Scientist: The target is a bacterial gamma-butyrobetaine hydroxylase-like N-terminal domain-containing protein.

Target sequence: MSPQKLEIENSDTLKITWNDNSVDKIKLVDLRKNCPCAICSSQEPGSDEMIVRRYIDSQVQVASISPVGQYAINIIWKDGHNTGIYEYDYLKELAGKFKVN

Starting antibody Fv: VH: EVQLVESGGGLVQPGGSLRLSCAASGFTDSGFNLHWVRQAPGKGLEWVASIESKFDIKYYADSVKGRFTISADTSKNTAYLQMNSLRAEDTAVYYCARQSTDDPTNLAFAYWGQGTLVTVSS VL: DIQMTQSPSSLSASVGDRVTITCRASQSISNFLAWYQQKPGKAPKLLIYSASSLQSGVPSRFSGSRSGTDFTLTISSLQPEDFATYYCQQTLDPPRTFGEGTKVEIK

Predicted starting complex, target first:
């Protein structure tokens, strides 16, 4: 299953229209918290700064989205973080885990 | 070998419309990131619009929002720039440009066409 | 929008000179900075991407560096074919703005 369209709704939500025309929505903050890159997916580094601080706007705002092969997307965030490769199966998993009303 | 060829430029009156095309060779069905950049006579480069064609994600410069529409037809490996309500300050050479597909970290414009001239004059 | 301030606007140099062109971003853009060369009547040509990565086919005399929001293009030994106008561009966040350009002229 692969996306056919991606949209940012309300400045805080990724809307995914899949190739079977089903729709999923994921909050951008949940995408950032669950970034799959090696740095983000590793255990928290023992710094309390990241745990206790709220995400700032640029960390949870999308600058651009690009396809990676035929299996994933890369999200570049406005703070410059660009190492997350979100496989389509992972996006589906996150959409199920973090359902949006 | 990737090659980009712009077409559709010409002379048009203020308030008129033109549609530019950017025909590409060497692209695949996986989509592409294509950009329009313009250069007024004797001036620098100005980014105009971008499209990520696989997911239909579009971006525009403020100076052209509401007047220009970028689009792509991936089956023809072609992108378009529909320019409406043209003004004298839109006079420029319009280049299409594309990012590399070989290095996803390379967001720069690796390939460029030779440009098509748009002149907006009465 | 992210403003790119490029300097100098022009310079004169001799073949063999070391040439340095700078570009400053109005806010952090990480390493999302490209450098282009343009000769009169020609399309721009990509030289450097990601602040310091050399594009394939570009001579090794070209290099790029970053310090915070300040970016530098260096030509270690200027060649006759290097007389051109150079542009920086931030590639992070649309609008993907260019600097105003630096014209490098023969002395």
């Amino acid at each position: 299953m692969s996306p056919q369209k991606l949209e940012i709704e309300n400045s805080d939500t990724l809307k995914i229209t899949w190739n079977d025309n089903s729709v999923d929505k994921i909050k951008l903050v949940d995408l950032r918290k669950n970034c799959p890159c090696a740095i983000c997916s590793s255990q928290e580094p023992g710094s309390d700064e990241m745990i206790v601080r709220r995400y700032i706007d640029s960390q949870v705002q999308v600058a651009s989205i690009s396809p990676v092969g035929q299996y994933a997307i890369n999200i570049i965030w406005k703070d410059g973080h660009n190492t997350g490769i979100y496989e389509y199966d992972y996006l589906k998993e996150l959409a199920g885990k973090f359902k949006v009303n | 070998e990737v090659q980009l060829v712009e077409s559709g430029g010409g002379l048009v009156q203020p308030g008129g419309s033109l549609r530019l095309s950017c025909a590409a060779s060497g692209f695949t069905d996986s989509g592409f990131n294509l950009h329009w950049v313009r250069q007024a006579p004797g001036k620098g480069l100005e980014w105009v619009a971008s499209i990520e064609s696989k997911f239909d994600i579009k971006y525009y410069a403020d100076s052209v929002k509401g007047r220009f529409t970028i689009s792509a037809d991936t089956s023809k490996n072609t992108a378009y720039l529909q320019m409406n309500s043209l003004r004298a300050e839109d006079t420029a050479v319009y280049y299409c440009a594309r990012q590399s597909t070989d290095d996803p970290t390379n967001l720069a414009f690796a390939y460029w066409g030779q440009g098509t001239l748009v002149t907006v004059s009465s | 929008d992210i403003q790119m301030t490029q300097s100098p606007s022009s310079l004169s140099a001799s073949v063999g000179d070391r040439v340095t062109i700078t570009c400053r971003a109005s806010q952090s853009i990480s390493n999302f900075l490209a450098w282009y060369q343009q000769k009169p009547g020609k399309a721009p040509k990509l030289l450097i991407y990601s602040a310091s990565s050399l594009q394939s086919g570009v001579p090794s005399r070209f290099s790029g560096s970053r310090s915070g929001t300040d970016f530098t293009l260096t030509i270690s030994s200027l060649q006759p074919e290097d007389f051109a106008t150079y542009y920086c561009q931030q590639t992070l966040d649309p609008p993907r703005t260019f600097g105003e350009g630096t014209k490098v002229e023969i002395k």

Colleague: Every structure and every effect on binding here is computed rather than measured, and reflects how a prediction rates the interface.

Scientist: I number each chain sequentially, with H: and L: marking the antibody's heavy and light chains and no prefix on target residues. Tell me plainly whether H:E52W + H:F55D + H:Y59V helps or harms binding.

Colleague: It harms predicted binding badly. In the starting design, H:Phe55 rests against Pro3, Leu6, Pro67 and Ile73, H:Glu52 also meets Pro67, and H:Tyr59 grazes Ala63, Ser64 and Ile65. The variant cannot be placed reliably on the target. Putting charged aspartate on a hydrophobic patch is a likely cost, though three residues change at once.

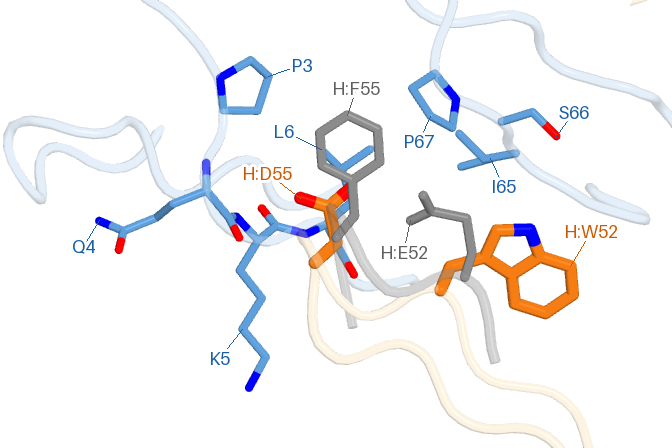
H:F55D and H:E52W are overlaid on the earlier pose near Pro3, Leu6 and Pro67, with old side chains gray, new ones orange and target residues blue. These views use one predicted model apiece and draw its polar contacts as dashes; some don't hold up in repeat predictions, and the text doesn't count them.

Scientist: What is the net effect of H:F55Y + H:L107F on the starting design?

Colleague: A large net loss in predicted binding, with no dependable pose. Tyrosine adds a hydroxyl to the ring on the hydrophobic patch, and phenylalanine adds bulk where H:Leu107 meets Ile76. Either could spoil a close fit.

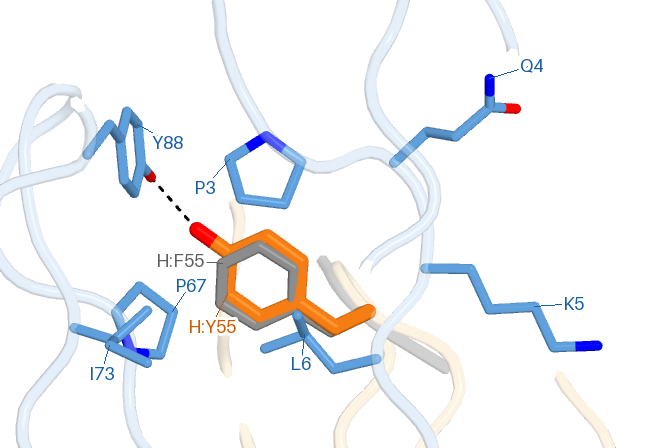
H:F55Y is shown with Pro3, Leu6, Pro67, Ile73 and Tyr88.

Scientist: Describe the predicted consequence of H:E52D + H:Y59R + H:L107V.

Colleague: Decline. It is steep, and the pose becomes uncertain. The side chains touching Pro67 and Ile76 both get shorter and may no longer reach, while arginine brings a charge to the light contact made by H:Tyr59. The starting design stays.

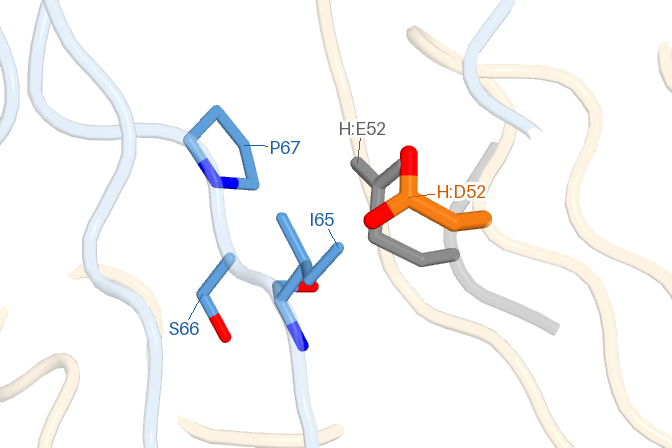
H:E52D is shown beside Ile65, Ser66 and Pro67.

Scientist: Does H:F55K + H:I57W help or hurt?

Colleague: It hurts modelled binding severely. H:Ile57 lies against Leu6 and Ile65, extending the nonpolar contact of H:Phe55. The new contacts cannot be read with confidence, but charged lysine and bulky tryptophan plausibly fit that surface poorly.

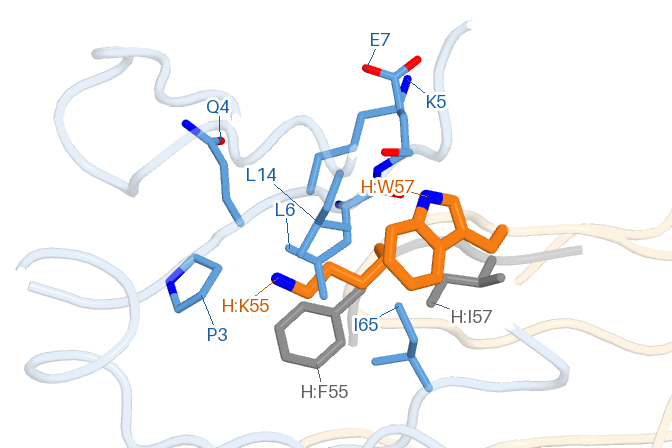
H:F55K and H:I57W are overlaid on the earlier pose near Pro3, Leu6, Leu14 and Ile65.

Scientist: Is binding better after H:N106D + L:R96W, or not?

Colleague: Better, yes, in the prediction, and this becomes the best design so far. Neither residue at H:106 holds a steady target contact, and L:Trp96 only brushes Ser64, as arginine does. Elsewhere, H:Tyr59 settles against Ser64 and L:Pro94 against Ala63. The gain may come from loop adjustment, but neither mutation can be credited alone.

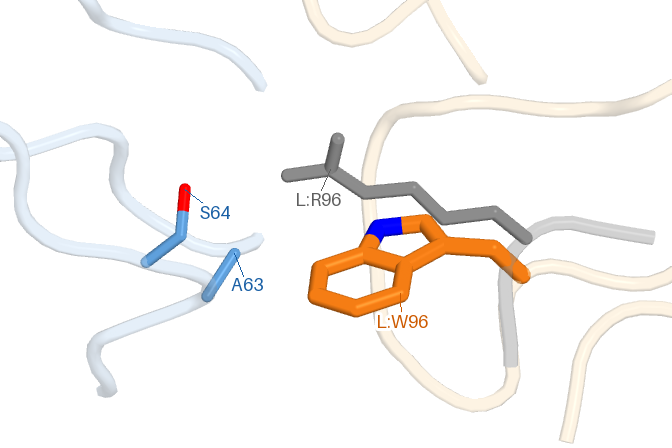
L:R96W is shown beside Ala63 and Ser64.

Scientist: Weaker or stronger: that design with H:F109L + H:A110P + L:D93W?

Colleague: Much weaker, as modelled. L:Asp93 forms a salt bridge with Lys78; tryptophan gives up that charge pairing and lies against Ala63 and Lys78. Neither heavy-chain position has a lasting target contact before or after, so any effect from them is probably indirect.

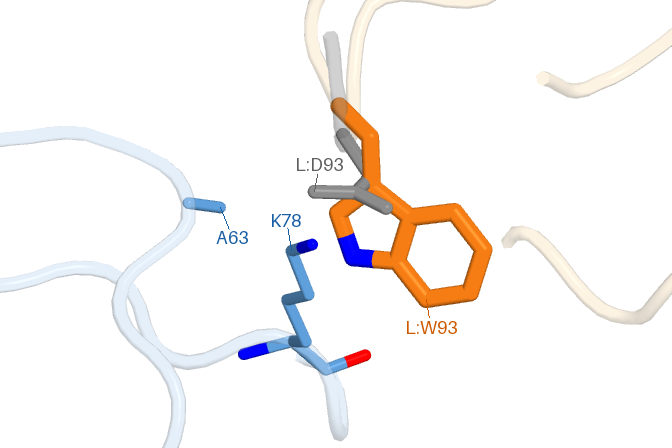
L:D93W is shown with Ala63 and Lys78.

Scientist: Tell me plainly whether just H:F109L + L:D93W helps or harms.

Colleague: It harms predicted binding, so the best design so far stands. Tryptophan again trades the salt bridge for packing against Ala63 and Lys78, and L:Leu92 loses its contact with Gly80. The drop is smaller without H:A110P, which suggests that proline adds its own cost, perhaps by constraining the base of CDR-H3.

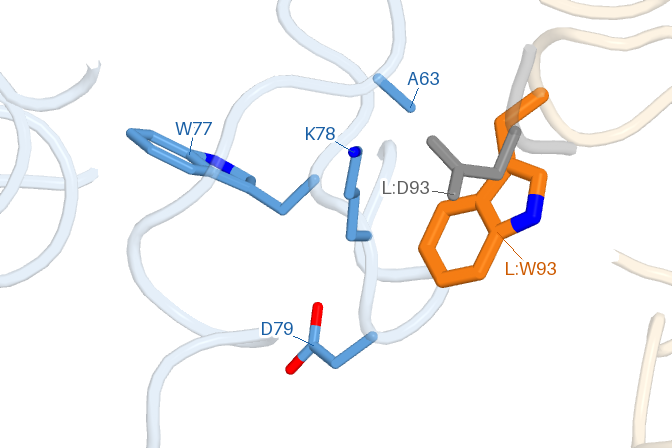
L:D93W is shown with Ala63, Trp77, Lys78 and Asp79.

Scientist: What is the net effect when the best design so far takes H:F55Y + H:T105L?

Colleague: A large predicted loss. In the best design so far, H:Phe55 touches Tyr88 as well as its original partners, and its backbone hydrogen-bonds to that of Leu6. H:Thr105 just grazes Asn82. The variant has no trustworthy pose. Both designs with H:Tyr55 fare badly, which casts suspicion on the hydroxyl without isolating it.

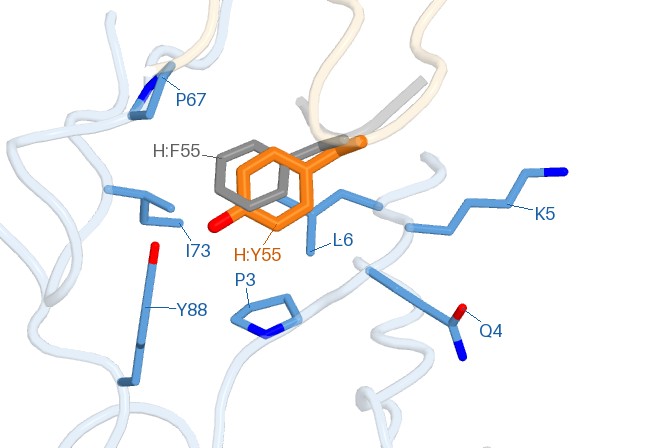
H:F55Y is overlaid on the earlier pose among Pro3, Leu6, Pro67, Ile73 and Tyr88.

Scientist: What is predicted for H:N33S + H:K54S + H:I57S?

Colleague: Decline, and a large one. H:Lys54 leans on Pro67, H:Ile57 covers Leu6 and Ile65, and H:Asn33 skims Ser66. With the serines, no clear pose emerges. They probably offer too little nonpolar surface, since even lysine can pack through its long carbon chain.

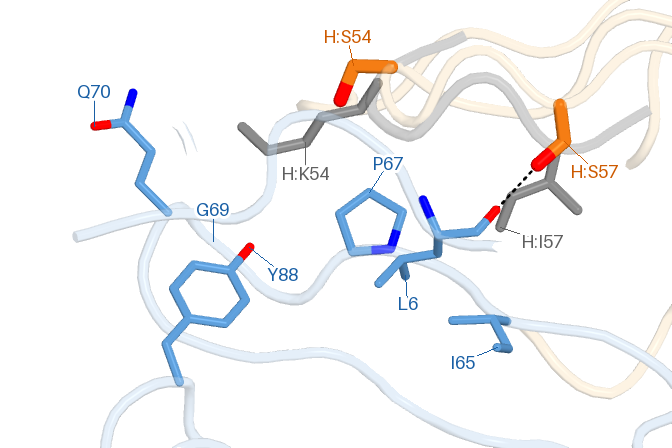
H:K54S and H:I57S are shown near Leu6, Ile65, Pro67 and Tyr88.

Scientist: Does H:Y59Q + L:D93W help or hurt?

Colleague: Neither: predicted binding is about the same, and the best design so far stays. L:Trp93 loses the salt bridge but spreads across Gln61, Val62, Ala63 and Lys78. H:Gln59 only brushes Ala63, whereas tyrosine rests on Ser64. Packing is also lost between H:Ile57 and Leu6, L:Leu92 and Gly80, and L:Pro94 and Ala63, so gains and losses may cancel.

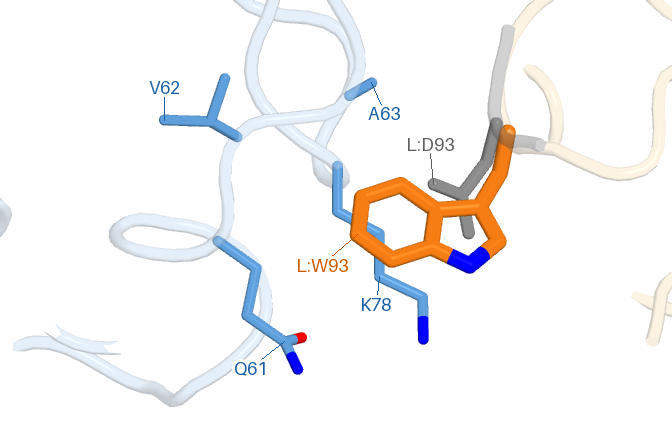
L:D93W is shown with Gln61, Val62, Ala63 and Lys78.

Scientist: Is binding better after H:P104L + H:T105S + L:L92Y, or not?

Colleague: Not. It is predicted to be far worse, and the antibody's placement is uncertain. Beforehand, L:Leu92 sits against Gly80, H:Thr105 grazes Asn82 and H:Pro104 has no consistent partner. Tyrosine might crowd the target's backbone at the glycine, or losing proline might loosen CDR-H3.

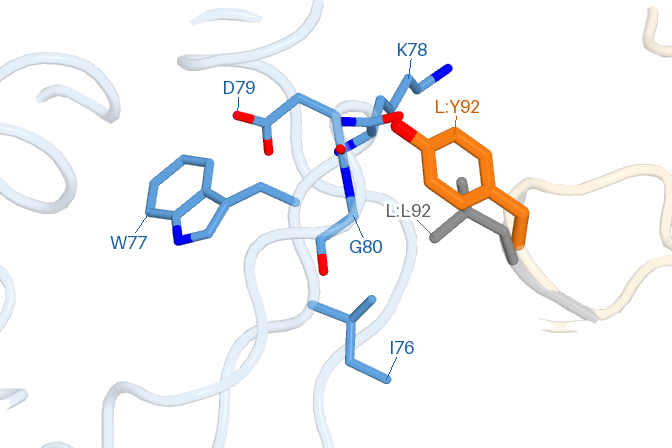
L:L92Y is overlaid on the earlier pose near Ile76, Lys78 and Gly80.

Scientist: Weaker or stronger: the binder with H:D56Q + L:D93W?

Colleague: Neither, by the prediction, so the pair is not kept. H:Asp56 lightly touches Lys5 and Leu6, while glutamine finds no steady contact. L:Trp93 again spans Gln61, Val62, Ala63 and Lys78, and that broader packing may roughly repay the lost salt bridge.

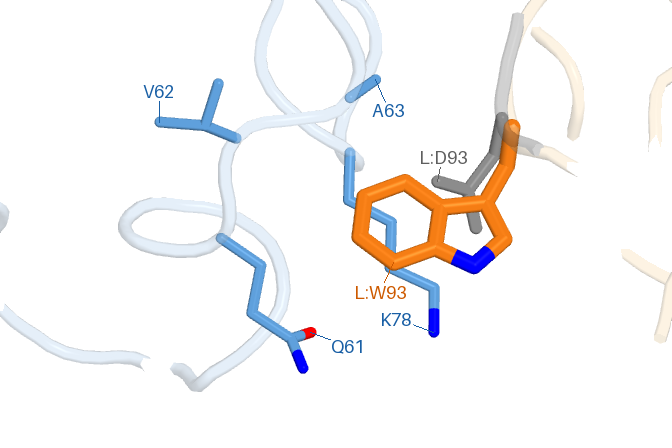
L:D93W is shown among Gln61, Val62, Ala63 and Lys78.

Scientist: Tell me plainly whether H:Y59Q + L:D93W + L:W96R helps or harms.

Colleague: It helps predicted binding, and all three are carried forward alongside H:N106D. L:Trp93 replaces the salt bridge with the same broad packing, H:Gln59 brushes Ala63, and the restored L:Arg96 grazes Ala63 and Ser64. H:Pro104 gains contact with Asn74, while L:Leu92 and L:Pro94 ease away from Gly80 and Ala63.

Since H:Y59Q + L:D93W alone makes little difference, the return to arginine tips the balance in this setting. Its faint contacts do not explain why.

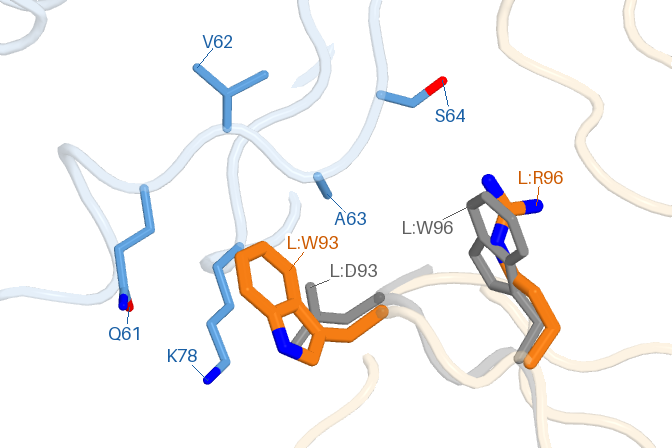
L:D93W and L:W96R are shown with Gln61, Val62, Ala63, Ser64 and Lys78.

Scientist: What is the net effect of adding H:P104E + L:S30N to that design?

Colleague: A large net loss in computed binding. H:Glu104 still meets Asn74, and L:Asn30 hydrogen-bonds to the backbone of Asp79, whereas serine only grazes Gly80. However, L:Trp93 comes off Gln61 and Val62. The new hydrogen bond apparently cannot make up for that lost packing, or for replacing a rigid proline with a charged residue.

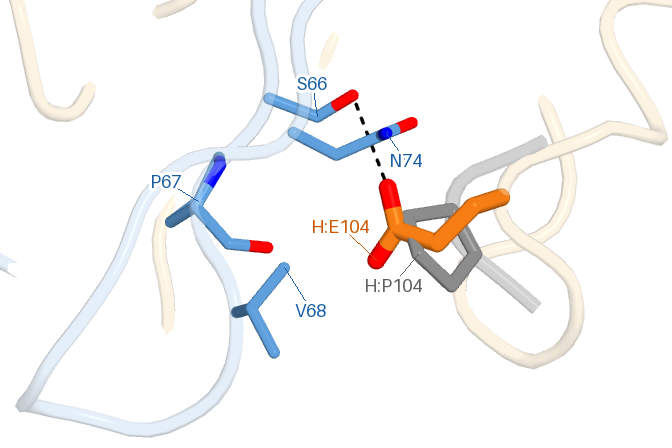
H:P104E is shown with Ser66, Pro67, Val68 and Asn74.

Scientist: Give me a verdict on the predicted consequence of H:F55L + L:L92P + L:P94N.

Colleague: Decline. It is large, and leaves no reliable pose. Leucine is hydrophobic but may not fill the space H:Phe55 occupies among Pro3, Leu6, Pro67, Ile73 and Tyr88. L:Leu92 and L:Pro94 touch the target only lightly, yet adding one proline and removing another could reshape the loop carrying L:Trp93.

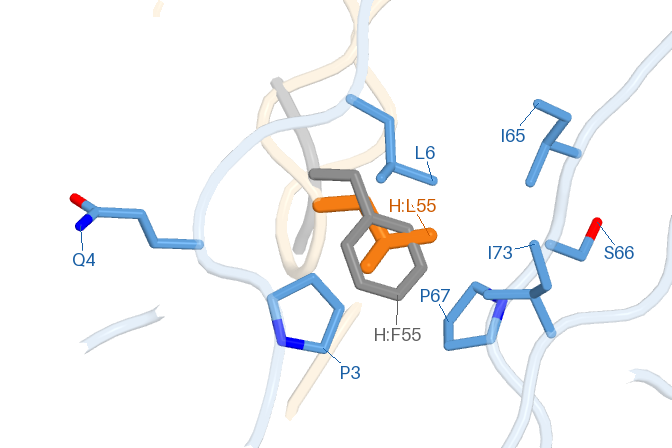
H:F55L is shown with Pro3, Leu6, Pro67 and Ile73.

Scientist: Does H:L107T + H:F109L help or hurt?

Colleague: It helps in the prediction, and both mutations join the best design so far. H:Thr107 only skims Ile76, where leucine packs closely, and H:109 still has no steady target contact. The contacts do not explain the gain. Smaller side chains may let CDR-H3 settle differently, but neither mutation is tested alone.

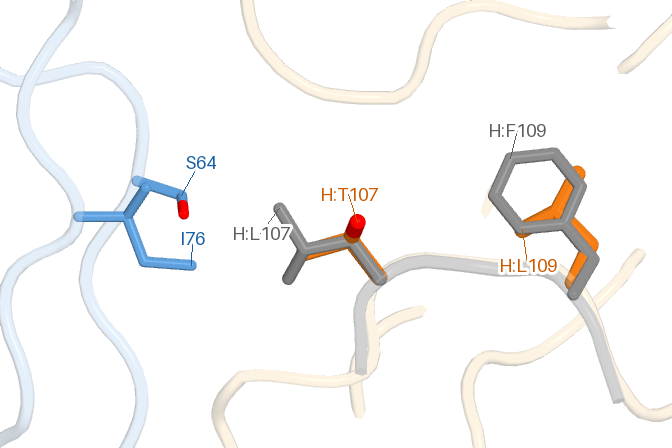
H:L107T and H:F109L are shown with Ser64 and Ile76.

Scientist: Is binding better after H:I57L + H:T105S + L:L92I, or not?

Colleague: Not. It is modelled as far worse. H:Leu57 keeps the Ile65 contact, but H:Thr105, by now resting against Asn82, becomes a serine that only grazes it and Ile76. L:Ile92 presses more closely than leucine on Ala63, Ile76 and Lys78. Meanwhile L:Trp93 leaves Gln61, Val62 and Ala63, gaining Ser58 and a hydrogen bond to the Lys78 backbone. These conservative mutations seem to displace contacts worth more than those they add.

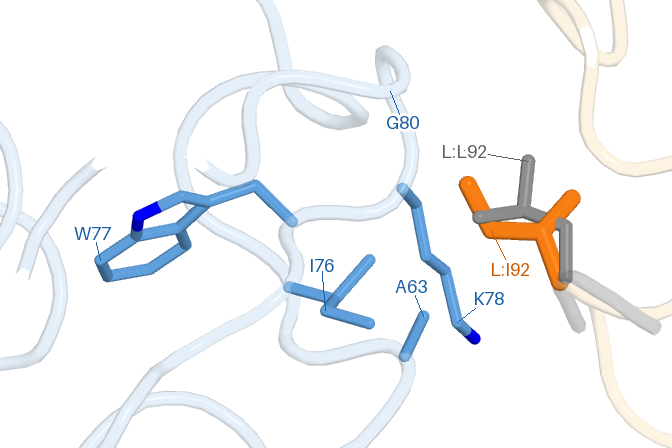
L:L92I is shown with Ala63, Ile76, Lys78 and Gly80.

Scientist: Weaker or stronger: the binder with H:D56E + L:L92I?

Colleague: Much weaker, by the prediction, with no settled pose. In the best design so far, H:Asp56 forms a salt bridge with Lys5. Glutamate keeps the charge, but its extra length may spoil the geometry. Isoleucine, which branches nearer the backbone than the lightly touching L:Leu92, could also disturb CDR-L3.

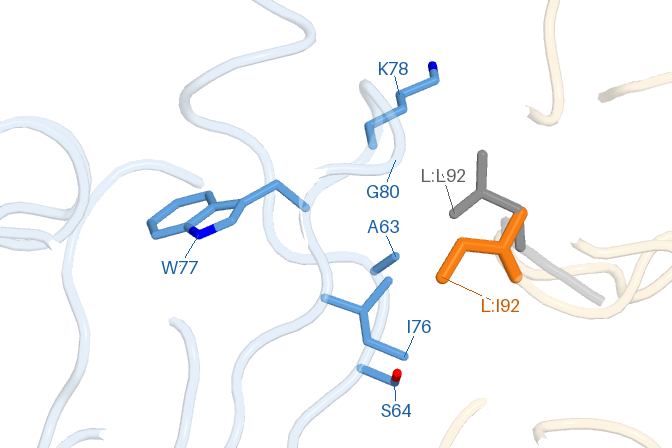
L:L92I is overlaid on the earlier pose near Ala63, Ile76, Lys78 and Gly80.

Scientist: Which design is best overall?

Colleague: The one carrying H:Y59Q + H:N106D + H:L107T + H:F109L + L:D93W, with L:Arg96 as at the start. Its predicted binding is far better than the starting design's, and its interface is modelled with confidence.

Final sequence: VH: EVQLVESGGGLVQPGGSLRLSCAASGFTDSGFNLHWVRQAPGKGLEWVASIESKFDIKQYADSVKGRFTISADTSKNTAYLQMNSLRAEDTAVYYCARQSTDDPTDTALAYWGQGTLVTVSS VL: DIQMTQSPSSLSASVGDRVTITCRASQSISNFLAWYQQKPGKAPKLLIYSASSLQSGVPSRFSGSRSGTDFTLTISSLQPEDFATYYCQQTLWPPRTFGEGTKVEIK

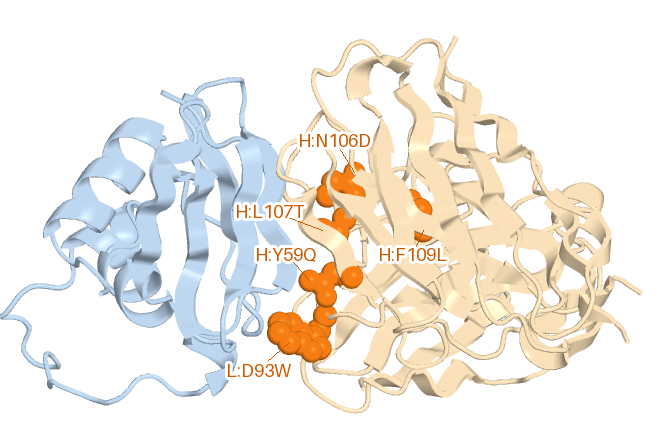
The whole final complex is shown with the target pale blue, the binder pale orange and side chains that differ from the start as orange spheres.

Scientist: What does this target want from a binder?

Colleague: The predictions favor nonpolar packing from CDR-H2. H:Phe55 covers Pro3, Leu6, Pro67 and Ile73 and makes a backbone hydrogen bond to Leu6. Around it, hydrophobic H:Ile57 meets Ile65, the long side chains of H:Glu52 and H:Lys54 meet Pro67, and acidic H:Asp56 pairs with Lys5.

From the light chain they favor aromatic surfaces: L:Phe32 against Ile76, Gly80 and Asn82, and L:Trp93 across Gln61, Val62, Ala63 and Lys78. That tryptophan depends on its setting, since designs carrying it hold level or improve only when it reaches Gln61 and Val62. In CDR-H3, they favor H:Pro104 against Asn74 and H:Thr105 against Asn82, with the smaller H:Thr107 and H:Leu109 as a pair.

They weigh against replacing H:Phe55, H:Ile57 or L:Leu92, even with similar residues, and against proline at H:110. Apart from the proline, those cautions rest on combined mutations, so they mark risky positions without proving any one substitution responsible.